The starting design is an antibody Fv modelled against the molybdopterin synthase sulfur carrier subunit from Verrucomicrobiota.

Target: MRIKVQFFSYFRDLAGCDGGVEEVPEGASVSVLLARLMARHPRLAAADRCALVAVGVDYAARDRVLADGDEVSLFPPVQGG

Starting design: VH: EVQLVQSGGDLVQPGGSLRLSCAVSGFTSSSRLMTWVRQAPGRGLEWVSLIIGTGLKIYADSVKGRFTISRDNSKNTLYLQMNSLRVEDTAVYYCARSDGDDSYSDALAYWGQGTLVTVSS VL: DIQMTQSPSALSASVGDRVTITCQASQDVHKYLNWYQQKPGKAPKLLIYDASNLQTGVPSRFSGGGSGTDFTFTISSLQPEDIATYYCHQDFTMEHTFGQGTKVELK

Folding the sequences together gives this model.
Amino acid sequence: MRIKVQFFSYFRDLAGCDGGVEEVPEGASVSVLLARLMARHPRLAAADRCALVAVGVDYAARDRVLADGDEVSLFPPVQGG
Amino acid sequence: EVQLVQSGGDLVQPGGSLRLSCAVSGFTSSSRLMTWVRQAPGRGLEWVSLIIGTGLKIYADSVKGRFTISRDNSKNTLYLQMNSLRVEDTAVYYCARSDGDDSYSDALAYWGQGTLVTVSS
Amino acid sequence: DIQMTQSPSALSASVGDRVTITCQASQDVHKYLNWYQQKPGKAPKLLIYDASNLQTGVPSRFSGGGSGTDFTFTISSLQPEDIATYYCHQDFTMEHTFGQGTKVELK
Repeated sequence: MRIKVQFFSYFRDLAGCDGGVEEVPEGASVSVLLARLMARHPRLAAADRCALVAVGVDYAARDRVLADGDEVSLFPPVQGG
Repeated sequence: EVQLVQSGGDLVQPGGSLRLSCAVSGFTSSSRLMTWVRQAPGRGLEWVSLIIGTGLKIYADSVKGRFTISRDNSKNTLYLQMNSLRVEDTAVYYCARSDGDDSYSDALAYWGQGTLVTVSS
Repeated sequence: DIQMTQSPSALSASVGDRVTITCQASQDVHKYLNWYQQKPGKAPKLLIYDASNLQTGVPSRFSGGGSGTDFTFTISSLQPEDIATYYCHQDFTMEHTFGQGTKVELK
């Protein structure tokens, strides 16, 4: 299945682009997607544990199961108040 | 050629509601990020809210639960719905967006003209 | 939130003077710091993005530098049309923050 990915802020520099399409196995989770993104963009590994992830309009946990055509966004952590 | 044209500013009472609009033209692609920034009279710029291309919405703590950002892509228009307005929400409100995808920058390259919202008894 | 503190809050300078404004972030924002000019009654105008890159159409007398937490903005030779308030802005996080502004006036 195909997942649309967008990189924001520091993640754009780490990836060297602002996004793309990733192919993942059917039923893959966000964590599986992140592993594929790090294989494609090795510099992302330096920020893996700090990434905030959104699927569509919602923030998502890394165990969130993805659907074909989902849009996933990566950003730096939000600082607490 | 590129324009952000704002409307909807008014005088309202505390507790009232108002919807601001920002019509966008002259771009060949959708913005990755659109933003509302406000400026109280005689004060500095304050970020209010943003929406990214997927529809994820992020708000400043001062407006969470009261303001809603939204976008109508068919009309190429950004909205800010303001509810439970307070006197401290009095400001000129600007919409702004990044230049698109030419530099990997989300800096606010394009700004609307601003619209005044006055919250007063 | 990341706090952005500009110095000075206001300054007076003569035409031809070198003007320097600093911006300090309360935490590391890498290069994700931008500078805007705002004249009275007008919308802000982007001058510098990603700390040091000059926006298209902006005169070369404007420059920026720094990274991490300490940033500078410089006007190499002040012109009358540069009288404005200048703001720094971080977009490292998705909760953006502006500095309080620096008002530049003629002496």

Binder residues carry H: (heavy) or L: (light), numbered sequentially along each chain; unprefixed residues are the target's. CDR-H2 and CDR-L3 cover a hydrophobic strand surface around F8 and F75. CDR-H3 and CDR-L1 meet the helix bearing Y10, R12 and D13, with salt bridges from H:D106 to R12 and L:K31 to D13. Every structure and outcome here comes from computer prediction, with nothing measured in a lab.

Problem: What does Q to R at position L:27, in CDR-L1, do?

Solution: The mutant is expected to be a weaker binder. Glutamine rests against Q79, whereas arginine hardly reaches it, and the contacts of H:L56 with V57 and L:F92 with P76 also go. A shorter, neutral side chain seems to suit this loop better.

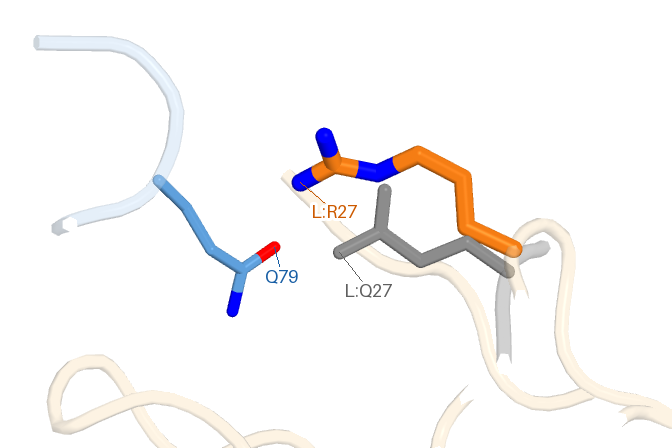
Q to R at L:27 beside Q79, with the old side chain gray, the new one orange and target residues blue. These views use one predicted model apiece and draw its polar contacts as dashes; the text follows the consensus of the predictions, so the two can differ.

Problem: How do D to G at position H:101 and S to T at position H:105 fare together?

Solution: They are expected to give a weaker binder. H:D101 has no consistent target contact and H:S105 only grazes R12. The mutant cannot be placed confidently, so its contacts offer no explanation. Glycine might loosen CDR-H3, but neither mutation is tested alone.

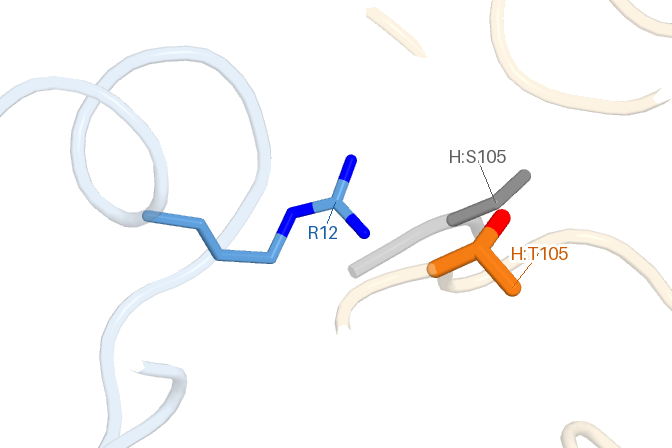
S to T at H:105, with R12.

Problem: What about Y to M at position H:104 with S to T at position H:105?

Solution: This mutant is expected to be a stronger binder and becomes the running best. Tyrosine lies along G16, C17 and D18, hydrogen-bonding to the G16 backbone. Methionine gives that up and leans on R12, keeping its backbone hydrogen bond to that residue, while H:T105 still only brushes R12. A flexible, nonpolar chain may fit arginine's hydrocarbon stem well, though the pair shares the credit.

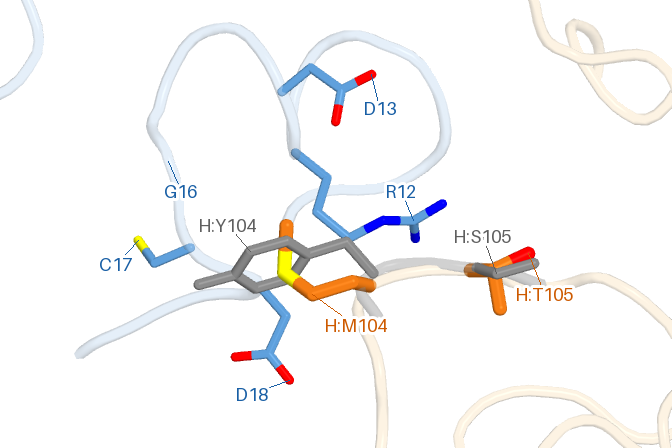
Y to M at H:104 and S to T at H:105, with R12, D13 and G16 to D18.

Problem: What follows from M to P at position L:94, in CDR-L3?

Solution: The result is expected to be a weaker binder than the running best. Methionine touches F8 and F75, proline only F75, while L:Y32 gains a hydrogen bond to the S9 backbone. The cost may lie in proline's constraint on the loop backbone more than in the missing contact.

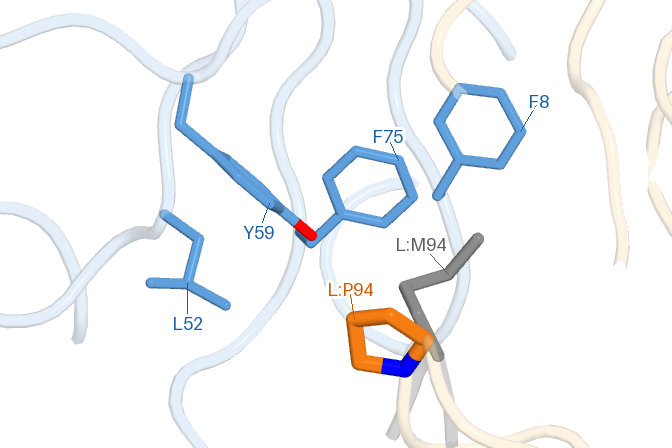
M to P at L:94, with F8, L52, Y59 and F75.

Problem: Does T to S at position H:54, in CDR-H2, matter?

Solution: It is expected to make a stronger binder, and is carried forward. Both residues hydrogen-bond to the G56 backbone and sit against G56 and E71, so the contacts do not explain the gain. Shedding a methyl group may ease a tight fit.

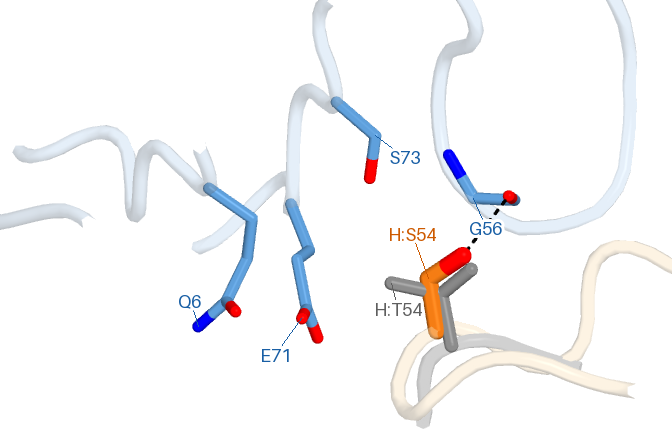
T to S at H:54, with Q6, G56, E71 and S73.

Problem: What comes of G to P at position H:53 with D to N at position H:102?

Solution: The mutant is expected to be a stronger binder, and both mutations join the running best. Glycine scarcely meets E71, whereas proline's ring settles against Q6 and may stiffen CDR-H2. Position H:102 has no lasting contact either way. H:S103 gains a backbone hydrogen bond to R12, while H:R32 loses its F7 backbone bond, its F8 contact and its potentially repulsive closeness to R12. The two mutations' contributions cannot be separated.

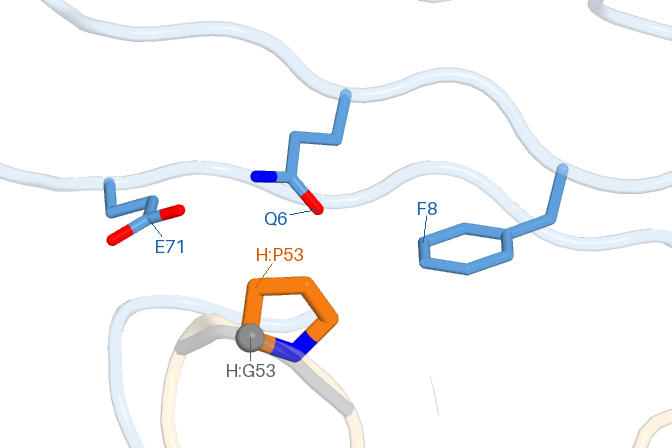
G to P at H:53, with Q6, F8 and E71.

Problem: How does F to V at position L:92, in CDR-L3, compare?

Solution: It is expected to be an equally strong binder, so the running best stands. Valine no longer reaches P76 but keeps the Y10 contact and the backbone hydrogen bond to S9. An aromatic ring appears optional here.

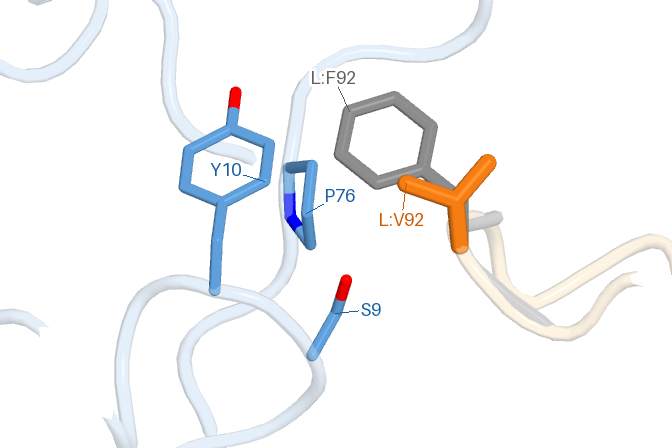
F to V at L:92, with S9, Y10 and P76.

Problem: And F to W at position L:92?

Solution: This mutant is expected to be a much weaker binder. Tryptophan keeps the S9 bond and the Y10 and P76 contacts, so these leave the drop unexplained. Its double ring may be too bulky for the space.

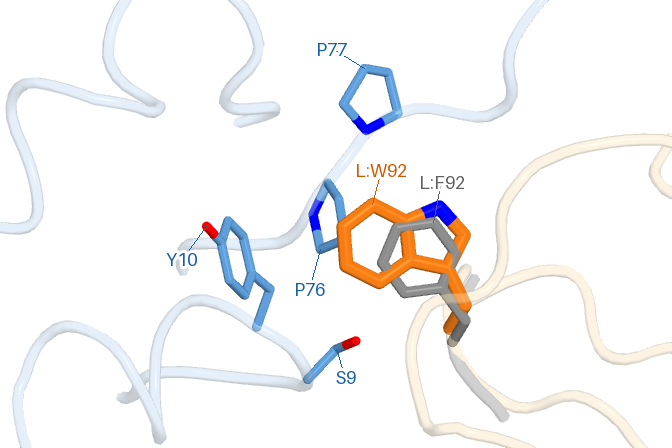
F to W at L:92, with S9, Y10, P76 and P77.

Problem: What is the effect of S to R at position H:54?

Solution: A far weaker binder is expected. Arginine forms a salt bridge with E71 but loses serine's hydrogen bond and contact with G56, and H:L56 parts from V57. The charge pair apparently cannot make up for displacing a small hydroxyl from a snug site.

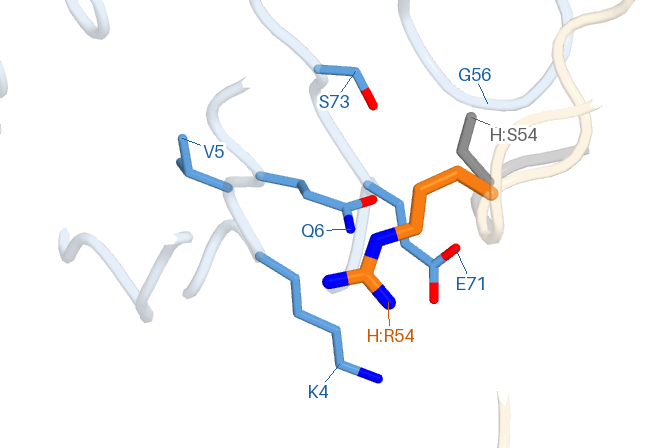
S to R at H:54, with K4, V5, Q6, G56, E71 and S73.

Problem: How do I to V at position H:58 and S to P at position H:103 play out?

Solution: The mutant is expected to be a comparable binder and is not kept. Either residue at H:58 just skims Y59. Proline preserves serine's D18 contact but, lacking a backbone NH, loses the hydrogen bond to R12, and H:R32 again approaches R12. Together these changes seem tolerable.

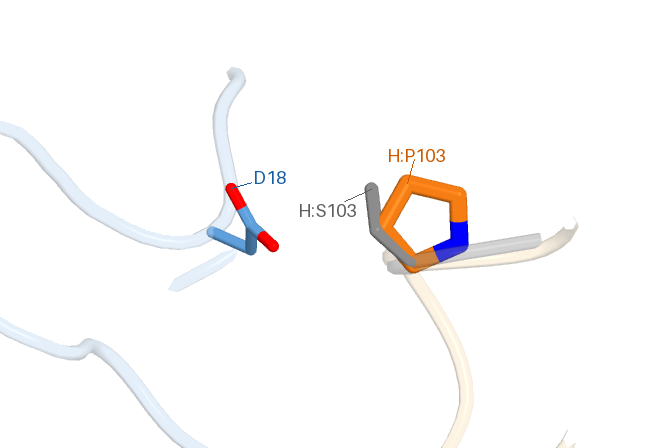
S to P at H:103, with D18.

Problem: What if S to P at position H:103 comes with M to L at position H:104?

Solution: The pair is expected to yield a weaker binder. Proline again keeps D18 and loses the R12 bond, with H:R32 near R12. Leucine touches R12 and C17, as methionine does in the running best. Since the previous mutant tolerates this proline, leucine's branched shape is the likelier cause, though it is never tested alone.

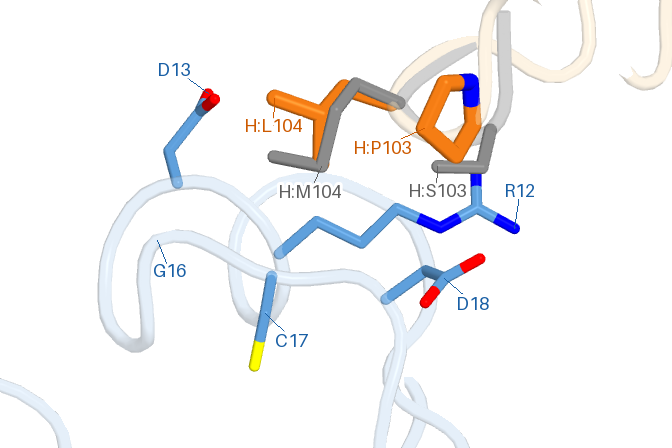
M to L at H:104 and S to P at H:103, with R12, D13 and G16 to D18.

Problem: Where do I to T at position H:58 and K to I at position L:31 lead?

Solution: This is expected to be a much weaker binder. Isoleucine cannot replace lysine's salt bridge and hardly meets D13. H:58 stays marginal to Y59, H:L56 loses V57, and H:R32 nears R12. The broken charge pair is a plausible cause, but the threonine may contribute.

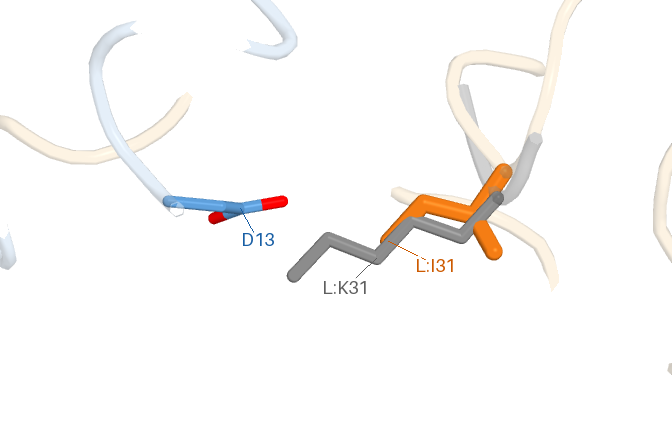
K to I at L:31, with D13.

Problem: What does F to Y at position L:92 bring?

Solution: The mutant is expected to be about as strong a binder, and phenylalanine stays. Tyrosine retains the S9 bond and the Y10 and P76 contacts, while H:R32 edges toward R12. There seems to be room for an added hydroxyl, unlike tryptophan's second ring.

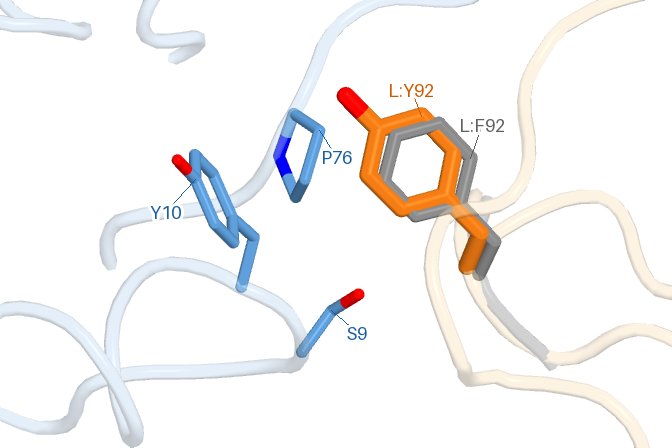
F to Y at L:92, with S9, Y10 and P76.

Problem: What happens with I to F at position H:52 and T to N at position H:105?

Solution: Together they are expected to make a far weaker binder. Phenylalanine still meets F8 and F75, and H:105 remains at the fringe of R12, but the binder shifts. H:S54 abandons G56 and E71 for F8, H:M104 touches D13, and H:R32 nears R12. The larger ring may push CDR-H2 out of place, although asparagine's part is unknown.

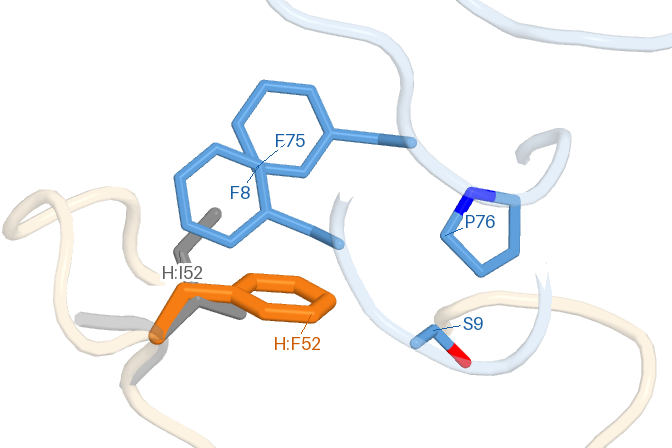
I to F at H:52, with F8, S9, F75 and P76, and the old binder laid onto the new pose.

Problem: How does M to I at position L:94 turn out?

Solution: It is expected to be a similarly strong binder and is not adopted. Isoleucine keeps F75 and loses F8, while H:I58 closes onto Y59. Proline loses F8 too, which supports the idea that its penalty lies in the backbone.

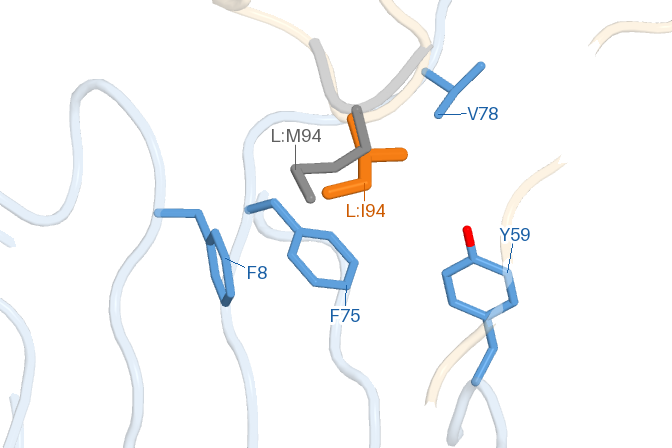
M to I at L:94, with F8, Y59, F75 and V78.

The best design overall carries H:P53, H:S54, H:N102, H:M104 and H:T105, with the light chain unchanged. Its interface is confidently modelled, and it is expected to be a far stronger binder than the start.

Final design: VH: EVQLVQSGGDLVQPGGSLRLSCAVSGFTSSSRLMTWVRQAPGRGLEWVSLIIPSGLKIYADSVKGRFTISRDNSKNTLYLQMNSLRVEDTAVYYCARSDGDNSMTDALAYWGQGTLVTVSS VL: DIQMTQSPSALSASVGDRVTITCQASQDVHKYLNWYQQKPGKAPKLLIYDASNLQTGVPSRFSGGGSGTDFTFTISSLQPEDIATYYCHQDFTMEHTFGQGTKVELK

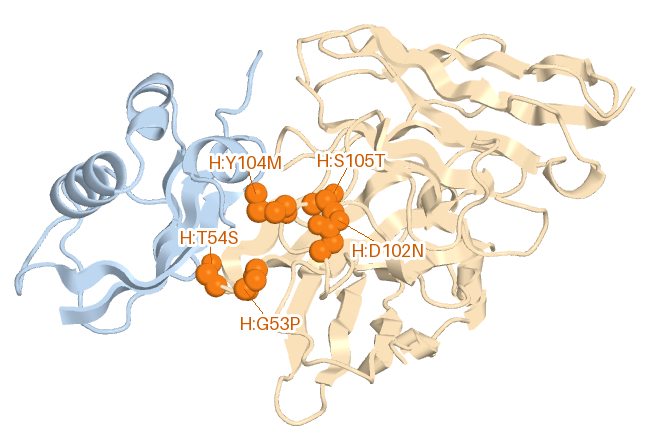
The final complex, with the target pale blue, the binder pale orange and side chains that differ from the start as orange spheres.

The predictions favor moderately sized hydrophobic side chains over the target's F8 and F75: H:I52, H:L56, and methionine or isoleucine at L:94. Beside them, they favor a small hydroxyl at H:54 bonding to the G56 backbone, and proline at H:53 as introduced with H:N102. At the helix, they favor keeping H:D106 opposite R12, L:K31 and L:Y32 at D13, and flexible H:M104 against R12 and C17, accompanied by H:T105. L:92 bonds to S9 through its backbone and can meet Y10 with phenylalanine, tyrosine or valine. They disfavor tryptophan at L:92, arginine at H:54 or L:27, and proline at L:94. Paired mutations also counsel caution over glycine at H:101, leucine at H:104, phenylalanine at H:52 and losing the charge at L:31.